# Reading a Minibinder Interface on Acyl-Protein Thioesterase 1

A loop-borne tryptophan is the landmark of this site on acyl-protein thioesterase 1 from *Kluyveromyces lactis*, the target of a 74-residue minibinder. All structures and binding effects described here are inferred by computation, not observed.

Target sequence: MPLNAVRVASKAQPAKNVILVFHGLGDSGSGWSFLAEYLQRSPAFAHTRFVFPNAPNMRIDANGGMSMPAWFNIYDWANPDARVDVEGIKSSLKVINSFIQEQIDDGISPENIILGGFSQGAALTLASTVTSPYKLGGFFALSGFCRLKKEDLDSIAENKNKDTPVFHGHGDQDPIIPIQYGSDAKKFFEKYFHLSDYDFKSYRGMAHSTSLEEMQDLVQFLSKALKL

Starting binder: RDLTTREIRRVIRKSFQRIRMYRDEDGTAVFKVRLAERLSERTLRLYKRELAEQFFGRPPPPDRVVLEVEYDGD

Predicted starting complex, target first:
């Protein structure tokens, strides 16, 4: 397959489901592949394939112009008024669509595809709830946020996932993305795009990270969304 | 002095805008940070671990992370 990703085959054949996971800034698909091992301990996920795309290297202005794996540029780390790389986000949303189409071409029903991400990857995941041309099985956002305006999404909105379940977890001690940015993202998508099944969970004591409690909740979400 | 986890997280929040990260030739993540006050060697090790975990959302291998520190007023 020509798309750049770490791929984990299903334990049992044929694959019936796919979970696509988009990493955060400066990371890689291999960095998140632990999620496949964790989920595959359950026989419920025996027919689930995992795909962990790798972001290209790009110059990041907030990072002094130094390059790192990234989905879109960041102009200032923690400034809510900073410029947003809307074109970079739109470009990466097309990359997400290419990964989804690859799985559909390989025989996976769109409703058996889960899209997820962490941090910058979660921001793309949340934007995909509006822009995906496919009706997916579910979305999960780990420490996700939304810096886009309604106007940024209107022209590319497909609105095929208004009823598709969303899991959004965020730590209340996150020093990098204050949890209010997560709860604001929920309000934004509910208000402007009418998402009807958006579960936002706060994790006490968690920072910009994951936790066992969050992962256990994620397993329950995935099982329900995939009808396992 | 040694800082608590809460104090380390406050330092991360205050210093985050000036953090730079790149990967060297071996793929090691190098964090370049500027801190307002000097921290003990033990506190810097805890700061490095916490910073890297939060940057990636997961713990990286410790030998794949390097911290380079500058201090205000040097």
């Amino acid at each position: 397959m020509p798309l750049n990703a770490v791929r984990v085959a299903s334990k049992a054949q044929p694959a019936k489901n796919v979970i696509l996971v988009f990493h955060g800034l400066g990371d890689s698909g291999s960095g998140w592949s632990f999620l496949a091992e964790y989920l595959q301990r359950s026989p419920a996920f025996a027919h689930t394939r995992f795909v962990f795309p790798n972001a290209p290297n790009m110059r990041i202005d907030a990072n002094g112009g130094m390059s790192m794996p990234a989905w879109f540029n960041i102009y200032d780390w923690a400034n809510p008024d900073a410029r947003v790389d809307v074109e970079g986000i739109k470009s990466s949303l097309k990359v997400i669509n290419s990964f989804i189409q690859e799985q559909i071409d390989d025989g996976i029903s769109p409703e058996n595809i889960i899209l997820g991400g962490f941090s910058q990857g979660a921001a793309l995941t949340l934007a995909s709830t509006v822009t995906s041309p496919y009706k997916l099985g579910g979305f999960f956002a780990l420490s996700g946020f939304c810096r886009l305006k309604k106007e940024d999404l209107d022209s590319i909105a497909e609105n095929k996932n208004k009823d598709t379940p969303v899991f959004h977890g965020h730590g209340d001690q996150d020093p990098i993305i204050p949890i209010q940015y997560g709860s604001d993202a929920k309000k934004f998508f509910e208000k402007y795009f009418h998402l009807s099944d958006y579960d936002f969970k706060s994790y006490r004591g968690m920072a910009h990270s994951t936790s066992l409690e969050e992962m256990q909740d994620l397993v329950q979400f995935l099982s329900k969304a995939l009808k396992l | 002095r040694d800082l608590t986890t809460r104090e380390i997280r406050r330092v991360i929040r205050k210093s985050f805008q000036r953090i730079r990260m790149y990967r060297d030739e071996d793929g090691t993540a190098v964090f370049k940070v500027r801190l307002a006050e000097r921290l003990s060697e033990r506190t810097l090790r805890l700061y490095k671990r916490e910073l890297a975990e939060q940057f990636f959302g997961r713990p990286p291998p410790p030998d794949r992370v390097v911290l380079e520190v500058e201090y205000d007023g040097d």

At the start, the binder's first helix rests against that tryptophan, W77, and target P175 and I176. Its first strand runs past target N63 and M66, while its second helix and the following loop reach target L25, D27 and T210. Each variant is made from the incumbent, the best design so far, and compared with it.

## R13I, F16I and F56R

Does this variant show enhanced affinity over the starting design?

Prediction: No, computed affinity is greatly diminished. Originally, binder R13 lies against target P175, F16 against target W77 and I176, and F56 against target G26 and D27. The variant has no reliable placement, so the loss cannot be traced to any one mutation.

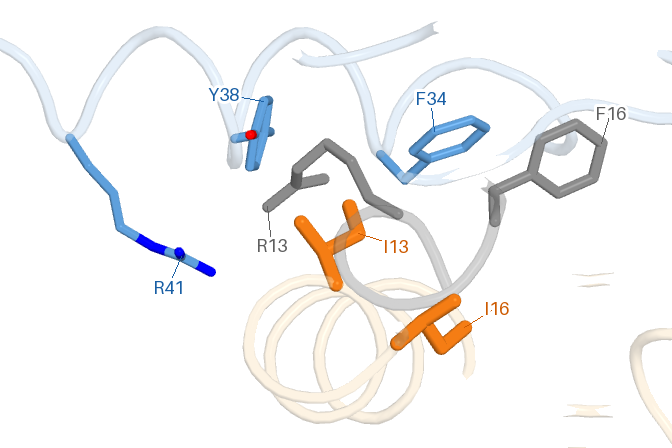
R13I and F16I near target F34, Y38 and R41, with the old binder overlaid on the new pose (old side chains gray, new orange, target residues blue). Dashes in these pictures mark polar contacts in a single prediction; a bond that most other predictions lack is treated as absent in the text.

## R20Y

Is it true that R20Y would leave binding unaffected?

Prediction: No, modelled binding drops. On the first strand, tyrosine keeps arginine's contacts with target N63 and G64 but loses M66. Binder I19 also loses its backbone hydrogen bond to target W77, and new contacts with target Q173 and A78 apparently do not compensate.

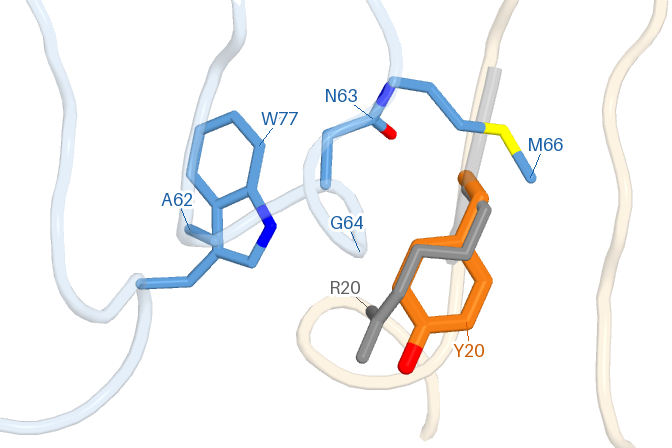
R20Y with target A62, N63, G64, M66 and W77.

## R9Y, Q17N and F55W

Could these mutations boost binding?

Prediction: Yes, a slight boost is expected, and all three carry forward. In the first helix, Y9 trades a hydrogen bond to target G205 for packing against Q173, P175 and A207. Binder loop residue N17 bonds to the backbone of target A78, which glutamine only grazes. In the second helix, W55 retains target L25 and M68, adds W77, and hydrogen-bonds to the L25 backbone, as phenylalanine's ring cannot. Any of these could contribute.

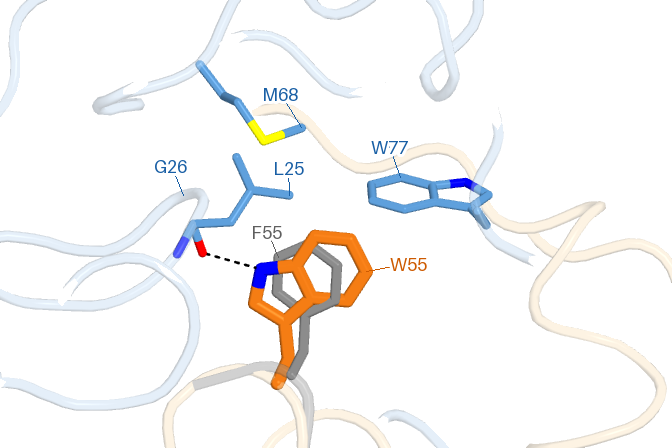
F55W with target L25, G26, M68 and W77.

## R20H and R23N

What is your call on this pair: keep, cut or indifferent?

Prediction: Indifferent; modelled binding is flat, and the incumbent stays. The binder's strand loses hydrogen bonds to target A62 and G26, though H20 still meets target N63 and G64. A new bond from the binder's F56 backbone to target W32 may offset the losses.

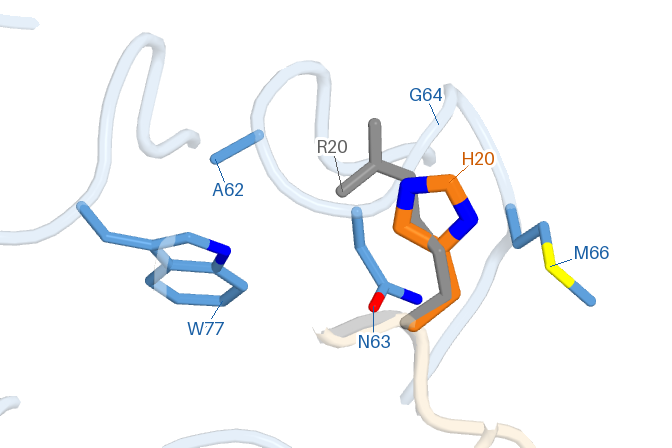
R20H with target A62, N63, G64, M66 and W77.

## Q54T, W55V and G57H

What verdict would you give this trio?

Prediction: Unfavourable; computed binding falls steeply, and the binder sits differently. Binder position 54 loses target P175, A207 and H208, valine meets target M66 instead of L25, M68 and W77, and H57 lacks glycine's backbone bonds to target T210. The three effects cannot be separated.

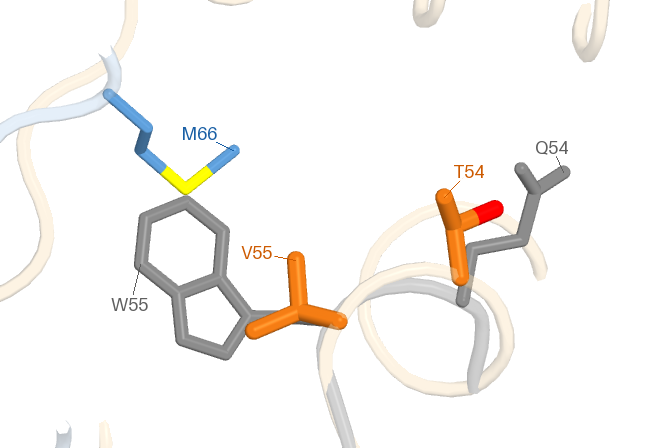
W55V and Q54T with target M66, the old binder overlaid on the new pose.

## M21Y, G57Y and R58S

Is this combination likely to strengthen binding?

Prediction: No, it is expected to weaken binding severely. In the incumbent, M21 touches target G26 and N63, G57 bonds to target T210, and R58 forms a salt bridge with target D27. No dependable complex emerges for the variant, leaving the cause open.

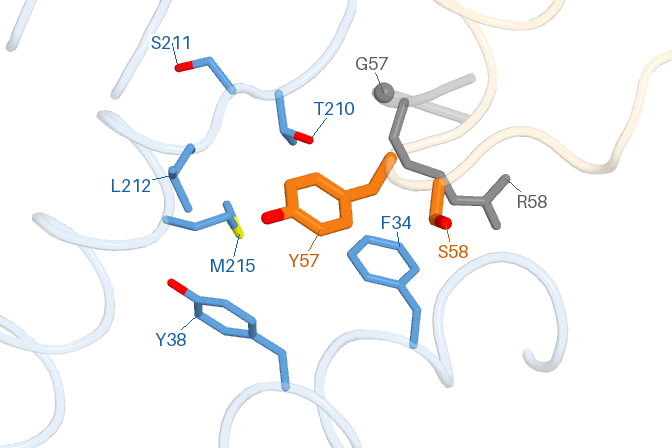
G57Y and R58S near target F34, Y38, T210 and M215, the old binder overlaid on the new pose.

## M21F

Does the M21F variant show enhanced affinity over the incumbent?

Prediction: No, predicted affinity is comparable, and the incumbent stays. On the first strand, phenylalanine keeps target G26 and adds M68, but the backbone bond to target N63 disappears. Binder W55 also leaves target W77, so gains and losses may cancel.

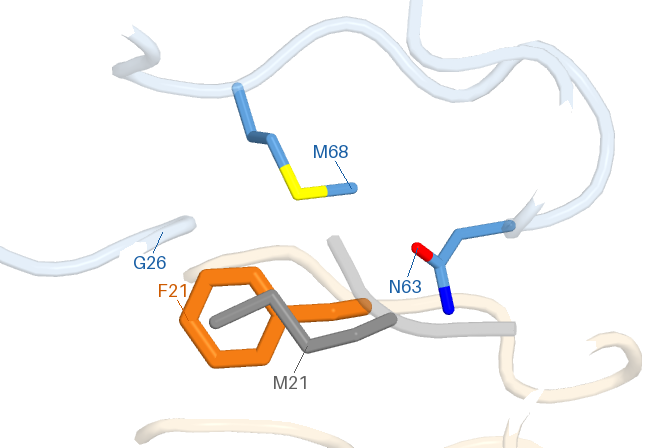
M21F with target G26, N63 and M68.

## R6N, E53H and R58Y

Is it true that these mutations would leave binding unaffected?

Prediction: Yes, modelled binding is essentially unchanged, and none is kept. Binder position 6 stays peripheral, while H53 settles against target S209. Binder Y58 replaces the salt bridge to target D27 with a hydrogen bond and covers G31, W32 and F34, suggesting that a large hydrogen-bond donor can stand in for arginine.

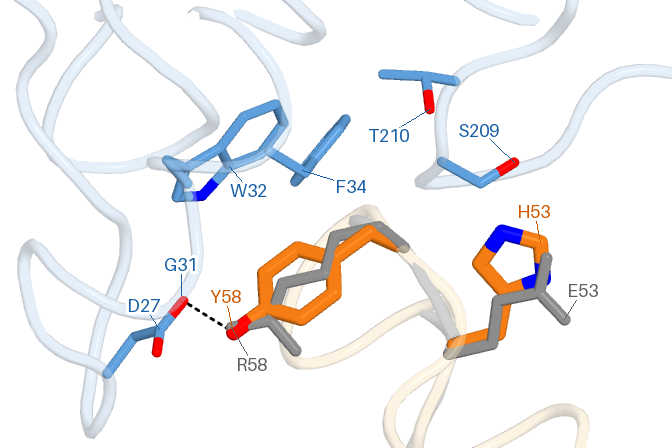
R58Y and E53H with target D27, G31, W32, F34, S209 and T210.

## G57Y

Could G57Y alone boost binding?

Prediction: No, it is expected to reduce binding drastically. The binder's loop glycine bonds backbone to backbone with target T210, whereas the variant finds no convincing fit. This close approach probably requires glycine's small size or unusual backbone angles.

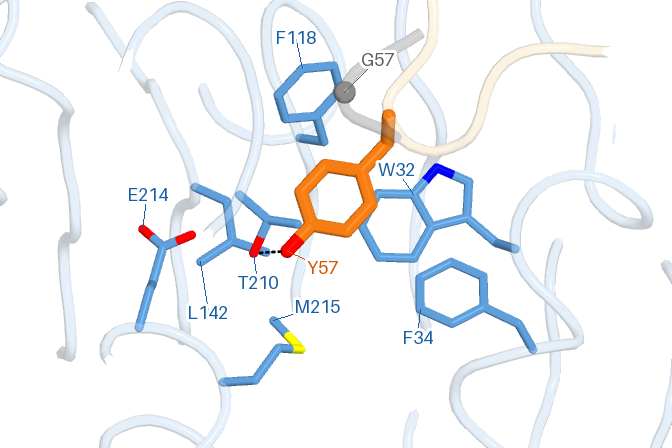
G57Y with target W32, F34, F118, L142, T210, E214 and M215.

## F16M

Keep, cut or indifferent: what is your call on F16M?

Prediction: Keep; modelled binding improves, making this the incumbent. Like phenylalanine, this first-helix methionine nestles against target W77 and I176, but its backbone now bonds to target N63, while that of binder M21 lets go. Binder I12 gains target I176, and binder N17 bonds to target D76. A flexible hydrophobic chain may let the helix seat more closely.

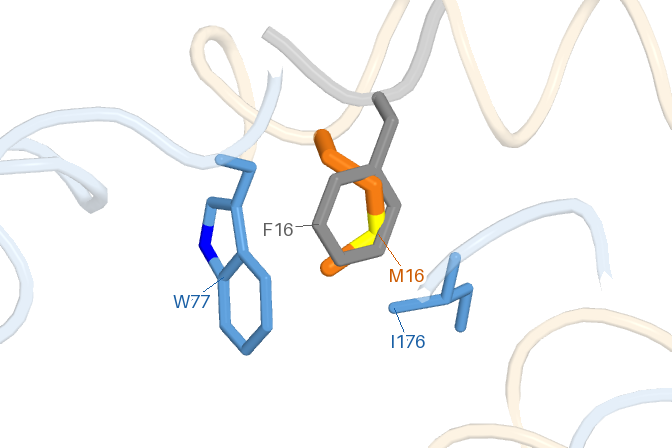
F16M with target W77 and I176.

## R23Y

What verdict would you give R23Y?

Prediction: Favourable; computed binding rises slightly, and Y23 carries forward. In the incumbent, this strand arginine only brushes target G26 and D27. Tyrosine rests on G26 and hydrogen-bonds to its backbone, plausibly because glycine leaves that backbone accessible to a flat ring.

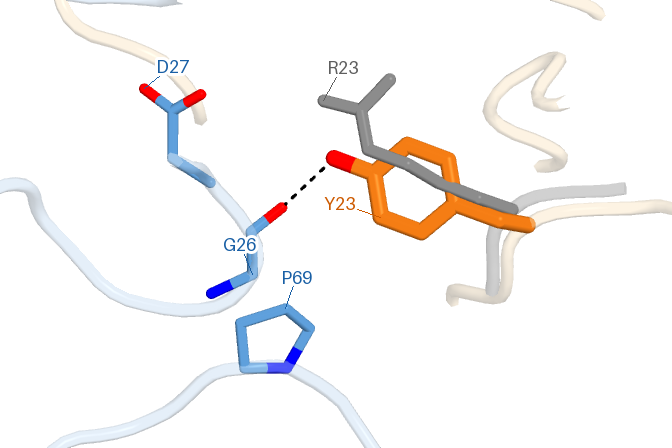
R23Y with target G26, D27 and P69.

## M21F and P60I

Is this pair likely to strengthen binding?

Prediction: Yes, a slight gain is predicted, and both join the incumbent. Binder F21 keeps target M68 and adds G26, giving up a backbone bond to N63. Binder loop position 60 makes no lasting contact either way, while binder E53 gains a bond to target S209. Since M21F alone is neutral in an earlier background, the credit is uncertain.

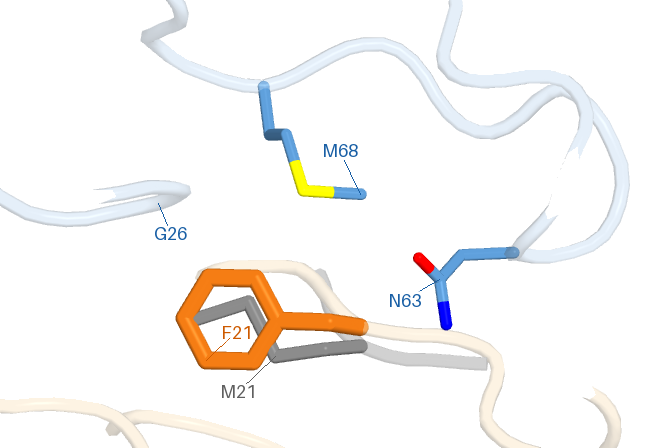
M21F with target G26, N63 and M68.

## F56Y

Does the F56Y variant show enhanced affinity over the incumbent?

Prediction: No, modelled affinity is diminished. Either ring at this second-helix position lies against target D27, and the hydroxyl gains no hydrogen bond to the target. Binder M16 and I19 lose their backbone bonds to target N63, and binder I12 leaves target I176. Despite new bonds elsewhere, the binder seems to seat less well.

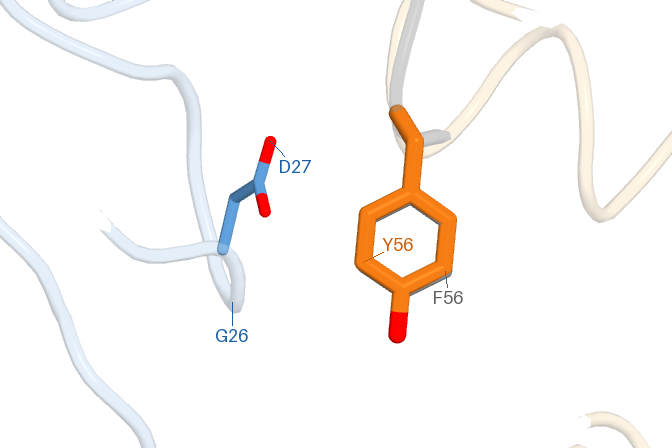
F56Y with target G26 and D27.

## R10E and R64N

Is it true that this pair would leave binding unaffected?

Prediction: Yes, computed binding is essentially level, and the incumbent stays. Neither binder position, one helical and one in a loop, engages the target before or after, which probably explains why the charge changes matter little.

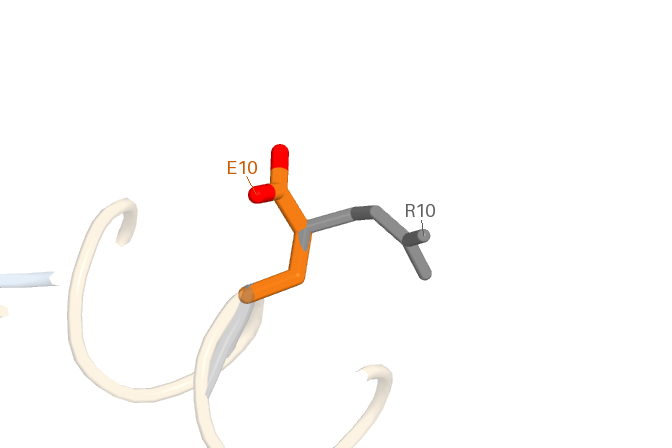
R10E, with no target residue near enough to draw.

## R6S and F56Y

Could these mutations together boost binding?

Prediction: No, they are expected to reduce it. Binder position 6 gives up only a glancing touch on target Q173, and Y56 stays against target D27. The same bonds to target N63 vanish as with F56Y alone, pointing to the tyrosine.

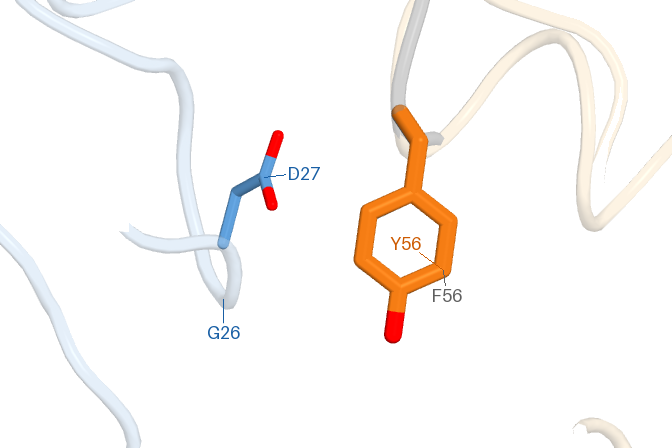
F56Y beside target G26 and D27.

## Y9S

What is your call on Y9S: keep, cut or indifferent?

Prediction: Cut; modelled binding worsens slightly. The binder's tyrosine spans target Q173, P175 and A207, whereas serine reaches only P175. The ring's broader coverage appears modestly useful.

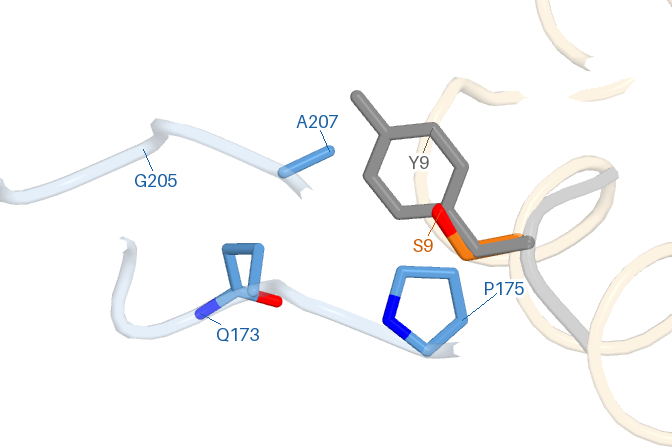
Y9S with target Q173, P175, G205 and A207.

## Y9L and R58T

What verdict would you give this pair?

Prediction: Unfavourable; predicted binding falls sharply. Binder L9 keeps target P175 and A207 but loses Q173. Binder T58 retains only target F34, forfeiting the D27 salt bridge and the G31 backbone bond. Because even serine at position 9 costs little, R58T is the likelier cause, although it is not tested alone.

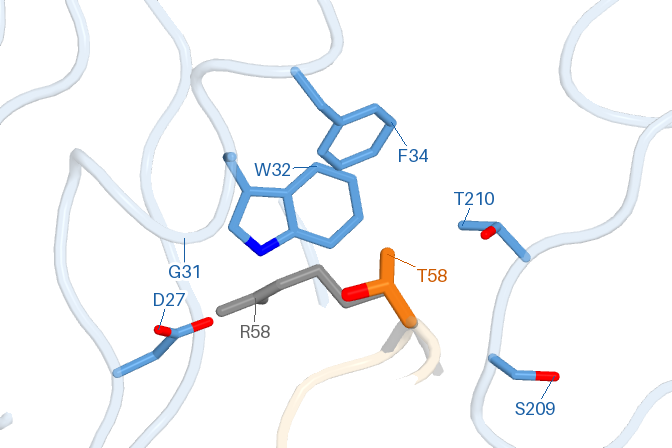
R58T with target D27, G31, W32, F34, S209 and T210.

## Q54S

Is Q54S likely to strengthen binding?

Prediction: No, it is computed to be about neutral, and the incumbent stays. On the second helix, serine abandons target P175, A207 and H208 for I176. New hydrogen bonds, from binder R13 to target I176 and binder F21 to target N63, may balance losses here and elsewhere.

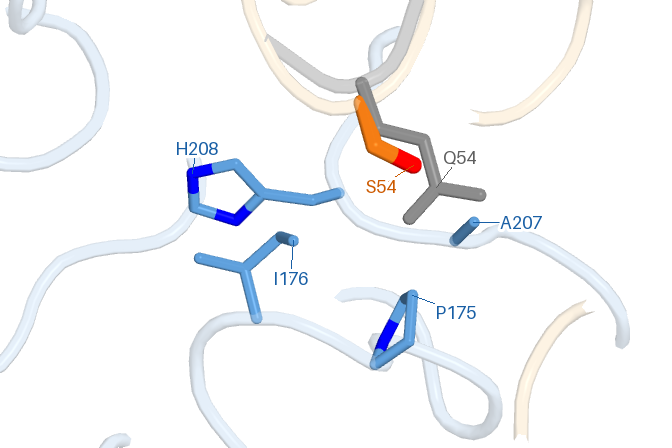
Q54S with target P175, I176, A207 and H208.

## What this target wants from a binder

The best design carries R9Y, F16M, Q17N, M21F, R23Y, F55W and P60I. It is predicted to bind far better than the start, through a confidently modelled interface.

Final binder: RDLTTREIYRVIRKSMNRIRFYYDEDGTAVFKVRLAERLSERTLRLYKRELAEQWFGRPIPPDRVVLEVEYDGD

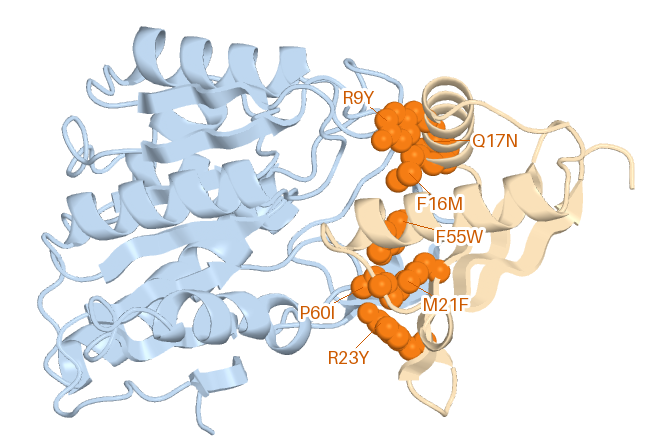
The final complex, with the target pale blue, the binder pale orange and side chains that differ from the start as orange spheres.

The predictions favour glycine at binder position 57, against target T210, and a long hydrogen-bond donor at 58 that reaches target D27. Arginine serves there, and tyrosine appears tolerated. They prefer methionine to phenylalanine at binder position 16, beside target W77 and I176, and phenylalanine to tyrosine at binder position 56.

Smaller predicted benefits come from binder Y9 over target P175 and binder Y23 on target G26. Binder W55 and F21 cover the patch around target L25, G26 and M68, and binder N17 bonds to the target's W77 loop, though each helps only as part of a combination. Binder position 54 accepts serine, and positions 6, 10 and 64 seem permissive.

The predictions argue against bulk at binder position 57, tyrosine at 20 or 56, and probably short side chains at 58.